The target is a winged helix-turn-helix transcriptional regulator from Thermomonosporaceae, possibly just one domain of the protein. The site lies near its N-terminus, across helical stretches and neighbouring loops, and mixes hydrophobic side chains with charged ones.

Target sequence: MMVELDGEAPLRVQLADLVAARIADGTYPPRTAIPSGAELAAECDVSPRTATEAVKILKARGLVRGVPGKAVIVKADALDVLESTAPEAG

The binder is a nanobody, and its starting design is the first lead: QVQLVESGGGLVQPGGSLRLSCAASGFTLRTYNVGWFRQDPGKEREFVAALKPLGGTTAYADSVKGRFTISRDNAKNTLYLQMNNPKPEDTAVYYCARIAPSGLEFTESSVDYWGQGTQVTVSS

Predicted complex (target, then binder):
Amino acid sequence: MMVELDGEAPLRVQLADLVAARIADGTYPPRTAIPSGAELAAECDVSPRTATEAVKILKARGLVRGVPGKAVIVKADALDVLESTAPEAG
Amino acid sequence: QVQLVESGGGLVQPGGSLRLSCAASGFTLRTYNVGWFRQDPGKEREFVAALKPLGGTTAYADSVKGRFTISRDNAKNTLYLQMNNPKPEDTAVYYCARIAPSGLEFTESSVDYWGQGTQVTVSS
Repeated sequence: MMVELDGEAPLRVQLADLVAARIADGTYPPRTAIPSGAELAAECDVSPRTATEAVKILKARGLVRGVPGKAVIVKADALDVLESTAPEAG
Repeated sequence: QVQLVESGGGLVQPGGSLRLSCAASGFTLRTYNVGWFRQDPGKEREFVAALKPLGGTTAYADSVKGRFTISRDNAKNTLYLQMNNPKPEDTAVYYCARIAPSGLEFTESSVDYWGQGTQVTVSS
């Protein structure tokens, strides 16, 4: 499943969509950690604040959960959430 | 499954131009570091150009800077290399590549997927 990105959206939304696409294609499997905000910021050449806001968006979408002081984890049902919010869902 | 399929290689005269294409499937190009490498027979593949995710920051090998341009078409999920003013030393097999998310350097060892390659020959 390929996730389409909106290049006109704010960078925080674009980064959240990037992470969602990587969850959807299996790069970040359910129940595993995504890279830290700092790691995402370095990879994508965006500010740390952009990365922090992107993670907040992912949490609000129900795709990830934070473990205080540790990591941000892909939720067990993340793929189901992505399918229910796909553009052609009906 | 991830696939990268190059096209557009061939014979070009010095000072001309050629555009290489790389059609990607199984992933969204814009969400990964992607690039072009090239290889002379019997040598390691060397970096040519890369494009970072999202905003698309570019990086180029010194030998091609100012002459080659990397770009992508997000709607077609296709990566391009525009080769202007090619020189005989640009003759090589050109490979499209996806850089592993953990890889922050544009080296052969950081590539997780390669295309099959396309030959570019700059005639004299």

Residues are numbered sequentially along each chain, not by an antibody scheme. Mutations are always in the binder, and each variant is built on the current lead and compared with it. All structures and binding changes here are computed, and none is measured in the lab.

## F27D, T28V, L54D

In CDR1, Phe27 grazes the target and Thr28 hydrogen-bonds to the backbone of its Val3, while CDR2's Leu54 nestles among the target's Gln14, Leu15, Leu18 and Cys44. What happens with F27D, T28V and L54D?

Predicted binding is much weaker, with no reliable placement of the binder. Valine lacks threonine's hydroxyl, and aspartate brings charge to a greasy patch, so either could contribute.

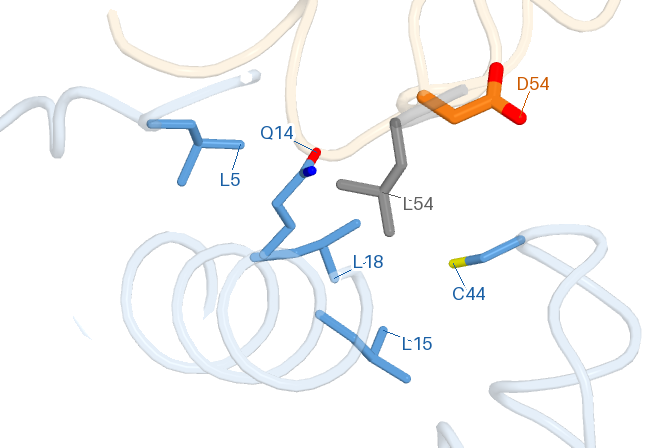
L54D overlaid on the lead's pose near Leu15, Leu18 and Cys44, with the old side chain gray, the new one orange and target residues blue. Throughout, dashed lines are the polar contacts of just the one model drawn; the text goes by what most predictions agree on, which may be fewer bonds.

## K52R, S102G

CDR2's Lys52 skims the target's Glu43 and Asp45, and CDR3's Ser102 has no lasting contact. What do K52R and S102G do?

Predicted binding is about the same, so the lead stays. Arg52 bonds to the backbone of the target's Glu43, and Gly102 reaches that residue through its own backbone. New hydrogen bonds need not bring a net gain.

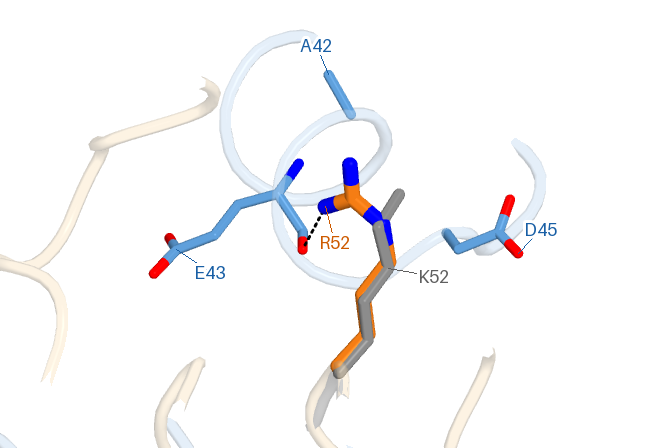
K52R beside the target's Ala42, Glu43 and Asp45.

## K52Y, P101H, L104S

Lys52 and CDR3's Pro101 touch the target lightly, while Leu104 rests on its Glu43. How do K52Y, P101H and L104S fare?

They give much weaker predicted binding and no dependable pose. Losing a positive charge near acidic residues may matter, as may losing leucine's bulk.

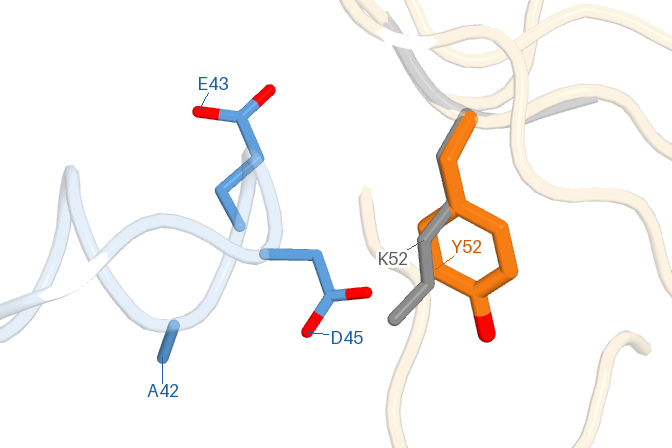
K52Y overlaid on the lead's pose near Ala42, Glu43 and Asp45.

## P53M

CDR2's Pro53 sits against the target's Leu18 and Cys44. Can P53M take over that job?

Predicted binding is much weaker, and the pose becomes uncertain. Methionine is hydrophobic too, so proline's compact shape or its restraint on the loop probably matters.

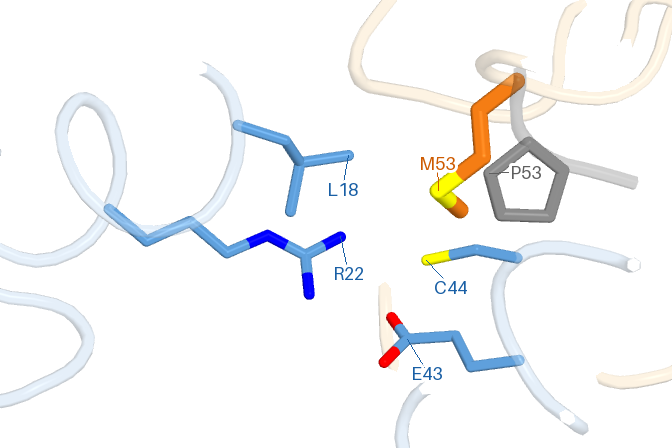
P53M near the target's Leu18 and Cys44.

## T31Q

CDR1's Thr31 contacts the target's Leu5, Leu18 and Ala21, and its backbone bonds to Arg22. What does T31Q change?

Predicted binding hardly moves, and the lead stands. Gln31 keeps the Leu18 contact and the backbone bond. Fresh contacts from the binder's Pro53 and Pro101 may offset the packing it gives up.

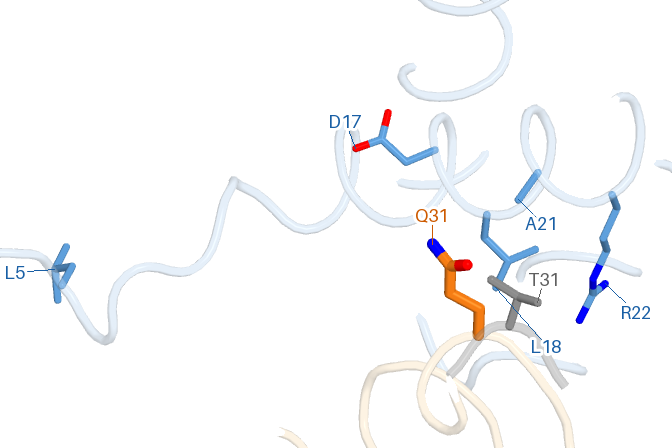
T31Q near the target's Leu18, Ala21 and Arg22.

## Y32R, P53D, T57V

CDR1's Tyr32 lies along the target's Arg22 and hydrogen-bonds to its Asp25 and Thr27. Pro53 meets the target's Leu18 and Cys44, and CDR2's Thr57 bonds to its Asp45. What follows from Y32R, P53D and T57V?

The variant has much weaker predicted binding and no trustworthy pose. The proline loss might suffice, though an aromatic ring and hydrogen-bonding hydroxyls also disappear.

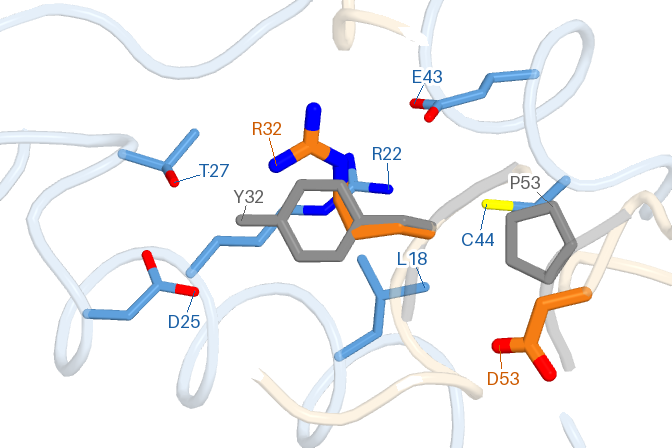
P53D and Y32R overlaid on the lead's pose near Leu18, Arg22, Asp25 and Cys44.

## Y32V, N33Y, T57N

Tyr32 and Thr57 hold the target's Arg22 and Asp45 respectively, while CDR1's Asn33 just reaches its Glu43. What about Y32V, N33Y and T57N?

Predicted binding is far weaker, with the placement unresolved. Valine cannot reproduce tyrosine's hydrogen bonds, but the other mutations may share the blame.

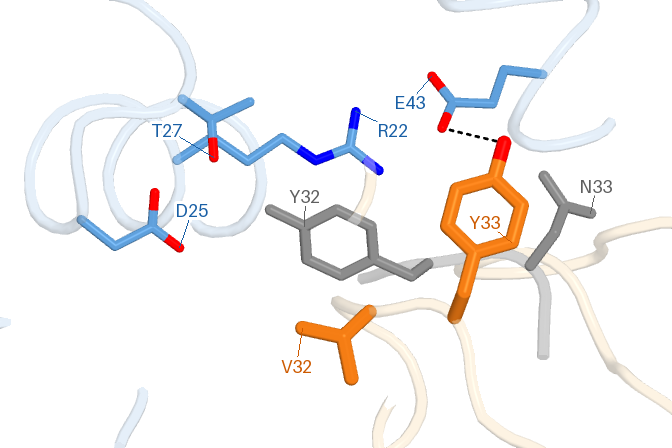
Y32V and N33Y near the target's Arg22, Asp25, Thr27 and Glu43.

## G26A, F27I, P101I

CDR1's Gly26 and Phe27 brush the target's Asp25, and Pro101 skirts its Arg22, Thr27 and Glu43. How does the binder take G26A, F27I and P101I?

Predicted binding is weaker. Ile101 leans on the target's Glu43, Ile27 still brushes Asp25, and Ala26 has no steady partner. These small shifts do not explain the loss.

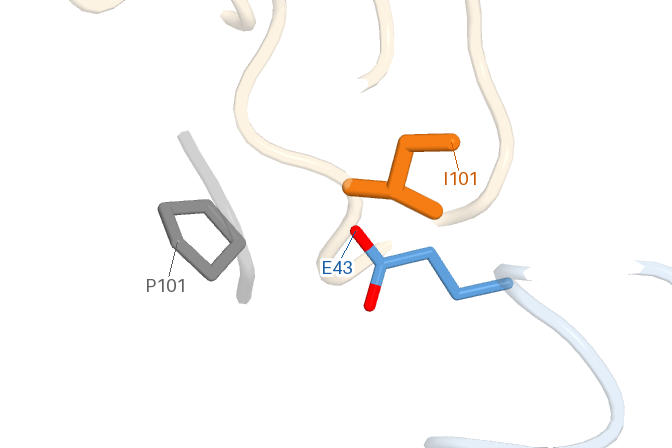
P101I beside the target's Glu43, with the lead overlaid on the variant's pose.

## R30N, T31W, P101R

CDR1's Arg30 lies on the target's Leu5 and bonds to its Gln14. Thr31 fits against the target's Leu18 and Ala21, and Pro101 is peripheral. What comes of R30N, T31W and P101R?

Much weaker binding is predicted, without a credible pose. Asparagine may fall short of Gln14, and tryptophan may crowd the helix.

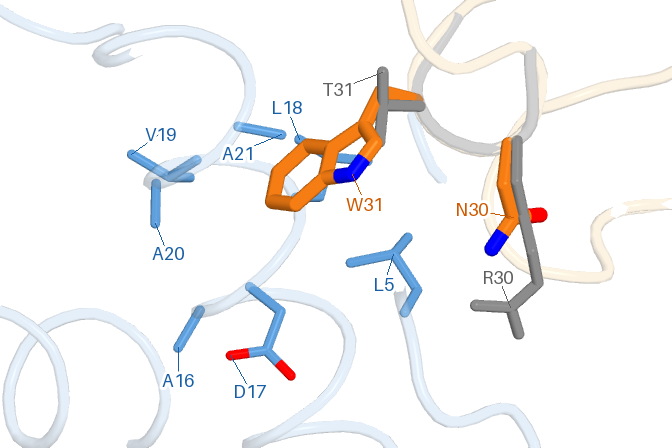
T31W and R30N overlaid on the lead's pose near Leu5, Leu18 and Ala21.

## L54Y

Leu54 occupies the patch around the target's Leu15, Leu18 and Cys44. How does L54Y suit it?

Predicted binding becomes much weaker, and no clear pose emerges. The patch probably fits a branched aliphatic side chain better than a long ring with a polar tip.

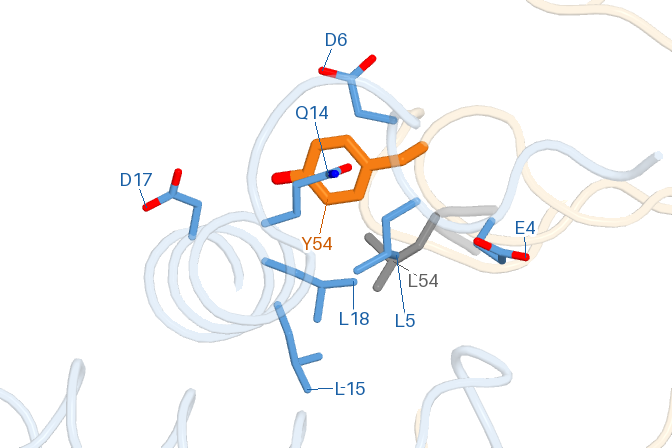
L54Y near the target's Gln14, Leu15 and Leu18.

## T31V, K52R, S102G

Thr31 contacts the target's Leu5, Leu18 and Ala21, Lys52 skims its Glu43 and Asp45, and Ser102 has no regular partner. What do T31V, K52R and S102G do together?

Predicted binding is stronger, and this variant becomes the current lead. Val31 presses against the target's Ala21 and Arg22 and keeps the backbone bond. Arg52 bonds to the backbone of the target's Ala42, and Gly102's backbone bonds to Glu43.

K52R and S102G were neutral as a pair, so T31V appears to make the difference in this background. Replacing a hydroxyl with a methyl plausibly suits the largely nonpolar surface.

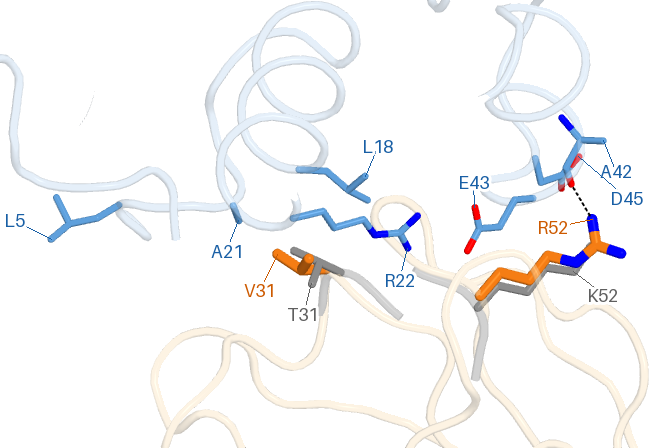
T31V and K52R near the target's Ala21, Arg22, Ala42 and Glu43.

## T57R, P101R, L104I

In the current lead, Thr57 bonds to the target's Asp45, Pro101 rests on its Thr27 and Leu104 on its Glu43. Where do T57R, P101R and L104I leave things?

Predicted binding is essentially unchanged, so none is kept. Arg57 and Arg52 form salt bridges with the target's Asp45, but positions 101, 102 and 104 lose their hold. Gains and losses may cancel.

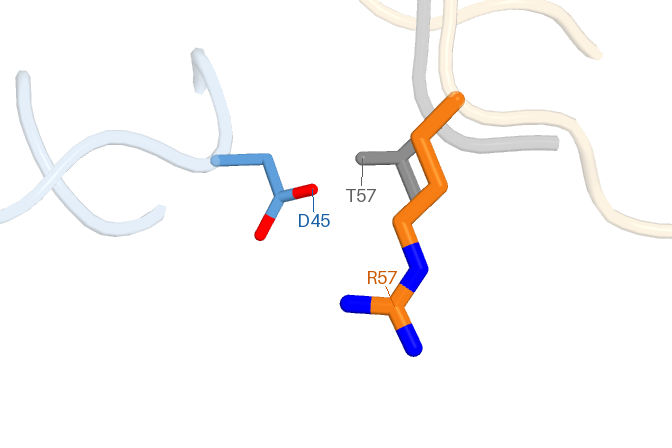
T57R beside the target's Asp45.

## R30T

Arg30 hydrogen-bonds to the target's Gln14. What is the effect of R30T?

Predicted binding is far weaker, and the binder finds no definite position. Threonine, like the asparagine tried earlier, is probably too short to replace arginine.

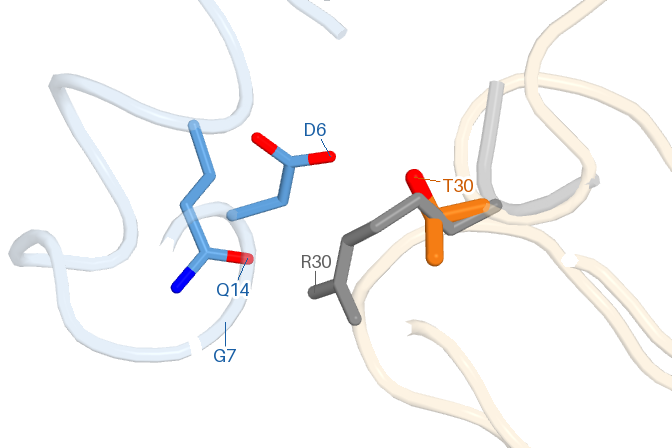
R30T overlaid on the lead's pose near Asp6, Gly7 and Gln14.

## Y32N, P53V

Tyr32 engages the target's Arg22 and Asp25, and Pro53 its Leu18 and Cys44. Can Y32N and P53V stand in?

The pair gives much weaker predicted binding and an unsettled pose. Removing proline was already costly alone, so the tyrosine's share remains unknown.

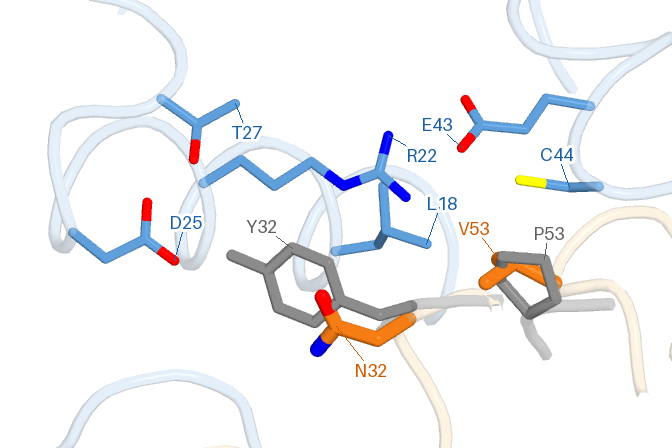
P53V and Y32N overlaid on the lead's pose near Leu18, Arg22, Asp25 and Cys44.

## T57N

Thr57 both touches and hydrogen-bonds to the target's Asp45. What does T57N do?

Predicted binding is much weaker, with no convincing placement. Asparagine can donate hydrogen bonds, but perhaps not with threonine's geometry, and it lacks the charge arginine offered here.

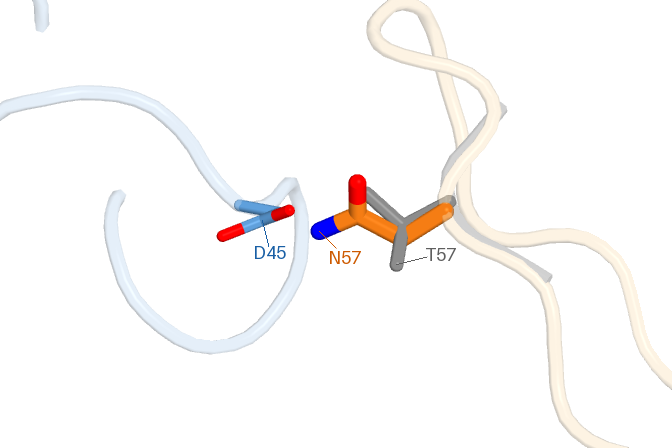
T57N overlaid on the lead's pose beside Asp45.

## G55R

CDR2's Gly55 makes no consistent contact with the target. What happens with G55R?

Stronger binding is predicted, and the variant takes over as the current lead. Arg55 lies against the target's Leu11 and Val46 and bonds to the backbone of Asp45, although Gly102 loses its bond to Glu43. Arginine's long stem and polar tip likely suit this mixed surface.

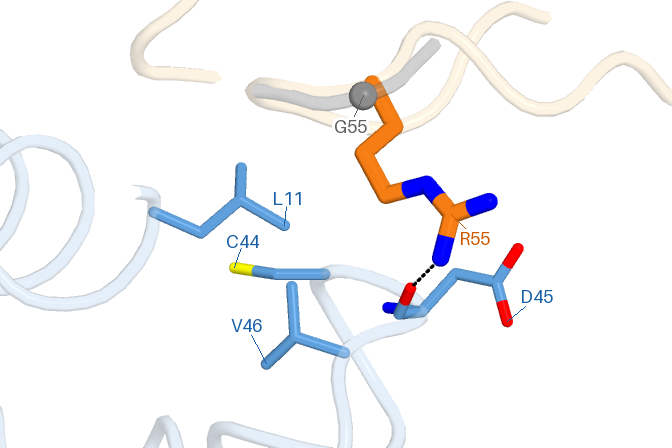
G55R near the target's Leu11, Asp45 and Val46.

## Y32T, R52N, L54Y

Tyr32 bonds to the target's Asp25 and Thr27, Arg52 to its Ala42 backbone, and Leu54 covers its leucine patch. How do Y32T, R52N and L54Y fare?

Predicted binding is far weaker, and the pose is in doubt. L54Y did this alone, so little can be said about its companions.

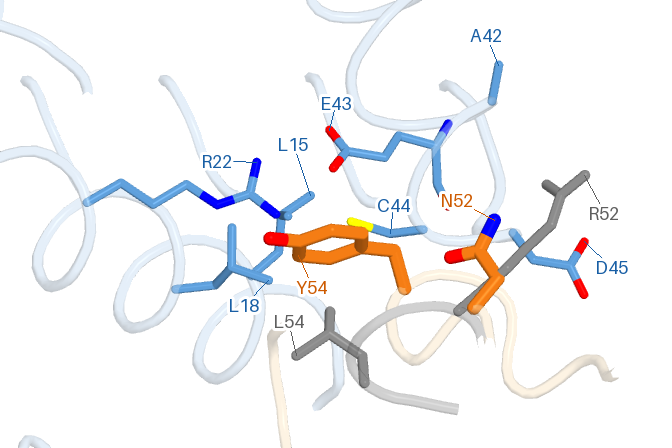
L54Y and R52N overlaid on the lead's pose near Leu15, Leu18, Ala42 and Cys44.

## G26K, F27Y, L54Y

Gly26 and Phe27 graze the target's Met2, while Leu54 sits against its Leu15 and Leu18. What results from G26K, F27Y and L54Y?

Again predicted binding is much weaker, with no firm pose. The CDR1 mutations evidently do not compensate for tyrosine at 54.

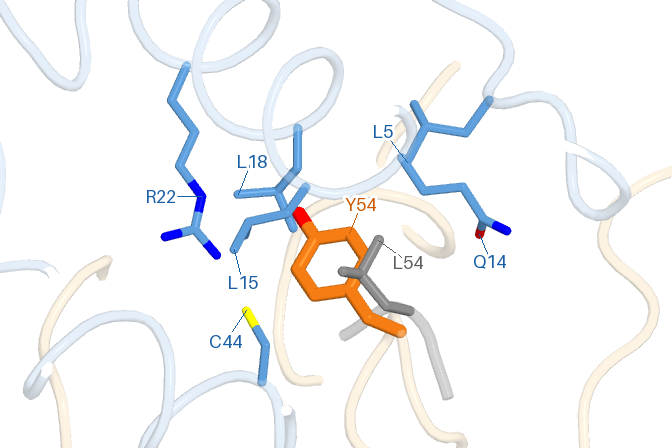
L54Y overlaid on the lead's pose near Gln14, Leu15, Leu18 and Cys44.

## N33S, G103T

Asn33 now hydrogen-bonds to the target's Glu43, and CDR3's Gly103 has no stable contact. What do N33S and G103T bring?

Predicted binding is stronger, making this the current lead. Neither new side chain holds the target steadily, but Gly102 regains its backbone bond to Glu43. The benefit may come through loop shape, and cannot be assigned to either mutation.

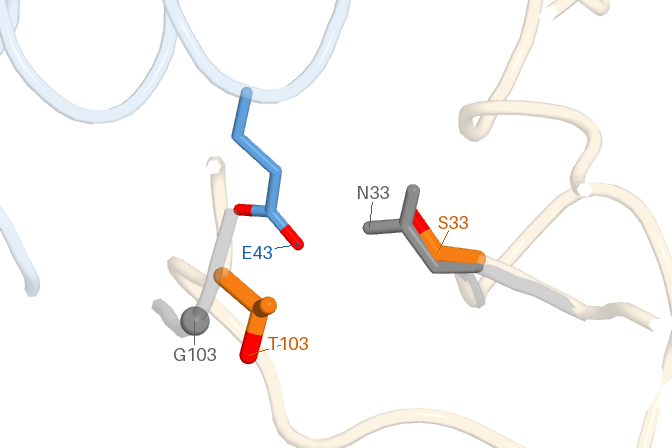
N33S and G103T with the target's Glu43.

## What the target wants

That variant is the best overall, carrying T31V, N33S, K52R, G55R, S102G and G103T. Its modelled interface is confident, and its predicted binding is much stronger than the starting design's.

Final sequence: QVQLVESGGGLVQPGGSLRLSCAASGFTLRVYSVGWFRQDPGKEREFVAALRPLRGTTAYADSVKGRFTISRDNAKNTLYLQMNNPKPEDTAVYYCARIAPGTLEFTESSVDYWGQGTQVTVSS

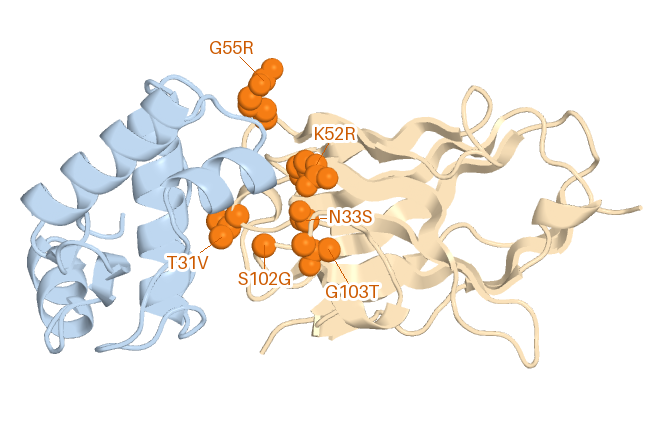
The final complex, with the target pale blue, the binder pale orange and the changed side chains as orange spheres.

The predictions favor a compact hydrophobic core in the binder: Pro53 against the target's Cys44, Leu54 on its Leu15 and Leu18, and Val31 by its Ala21. Around that core, they favor Arg30 reaching the target's Gln14, Thr57 bonding to its Asp45, and Arg55 spanning its Leu11 and Asp45.

Tyr32 also seems worth keeping for the target's Arg22, Asp25 and Thr27, although it was never changed alone. Arg52, Ser33, Gly102 and Thr103 are supported only in combination.

The predictions argue against replacing Pro53, putting tyrosine at 54, shortening Arg30 or using asparagine at 57. They favor preserving these close fits while extending a side chain onto unused target surface, as Arg55 does.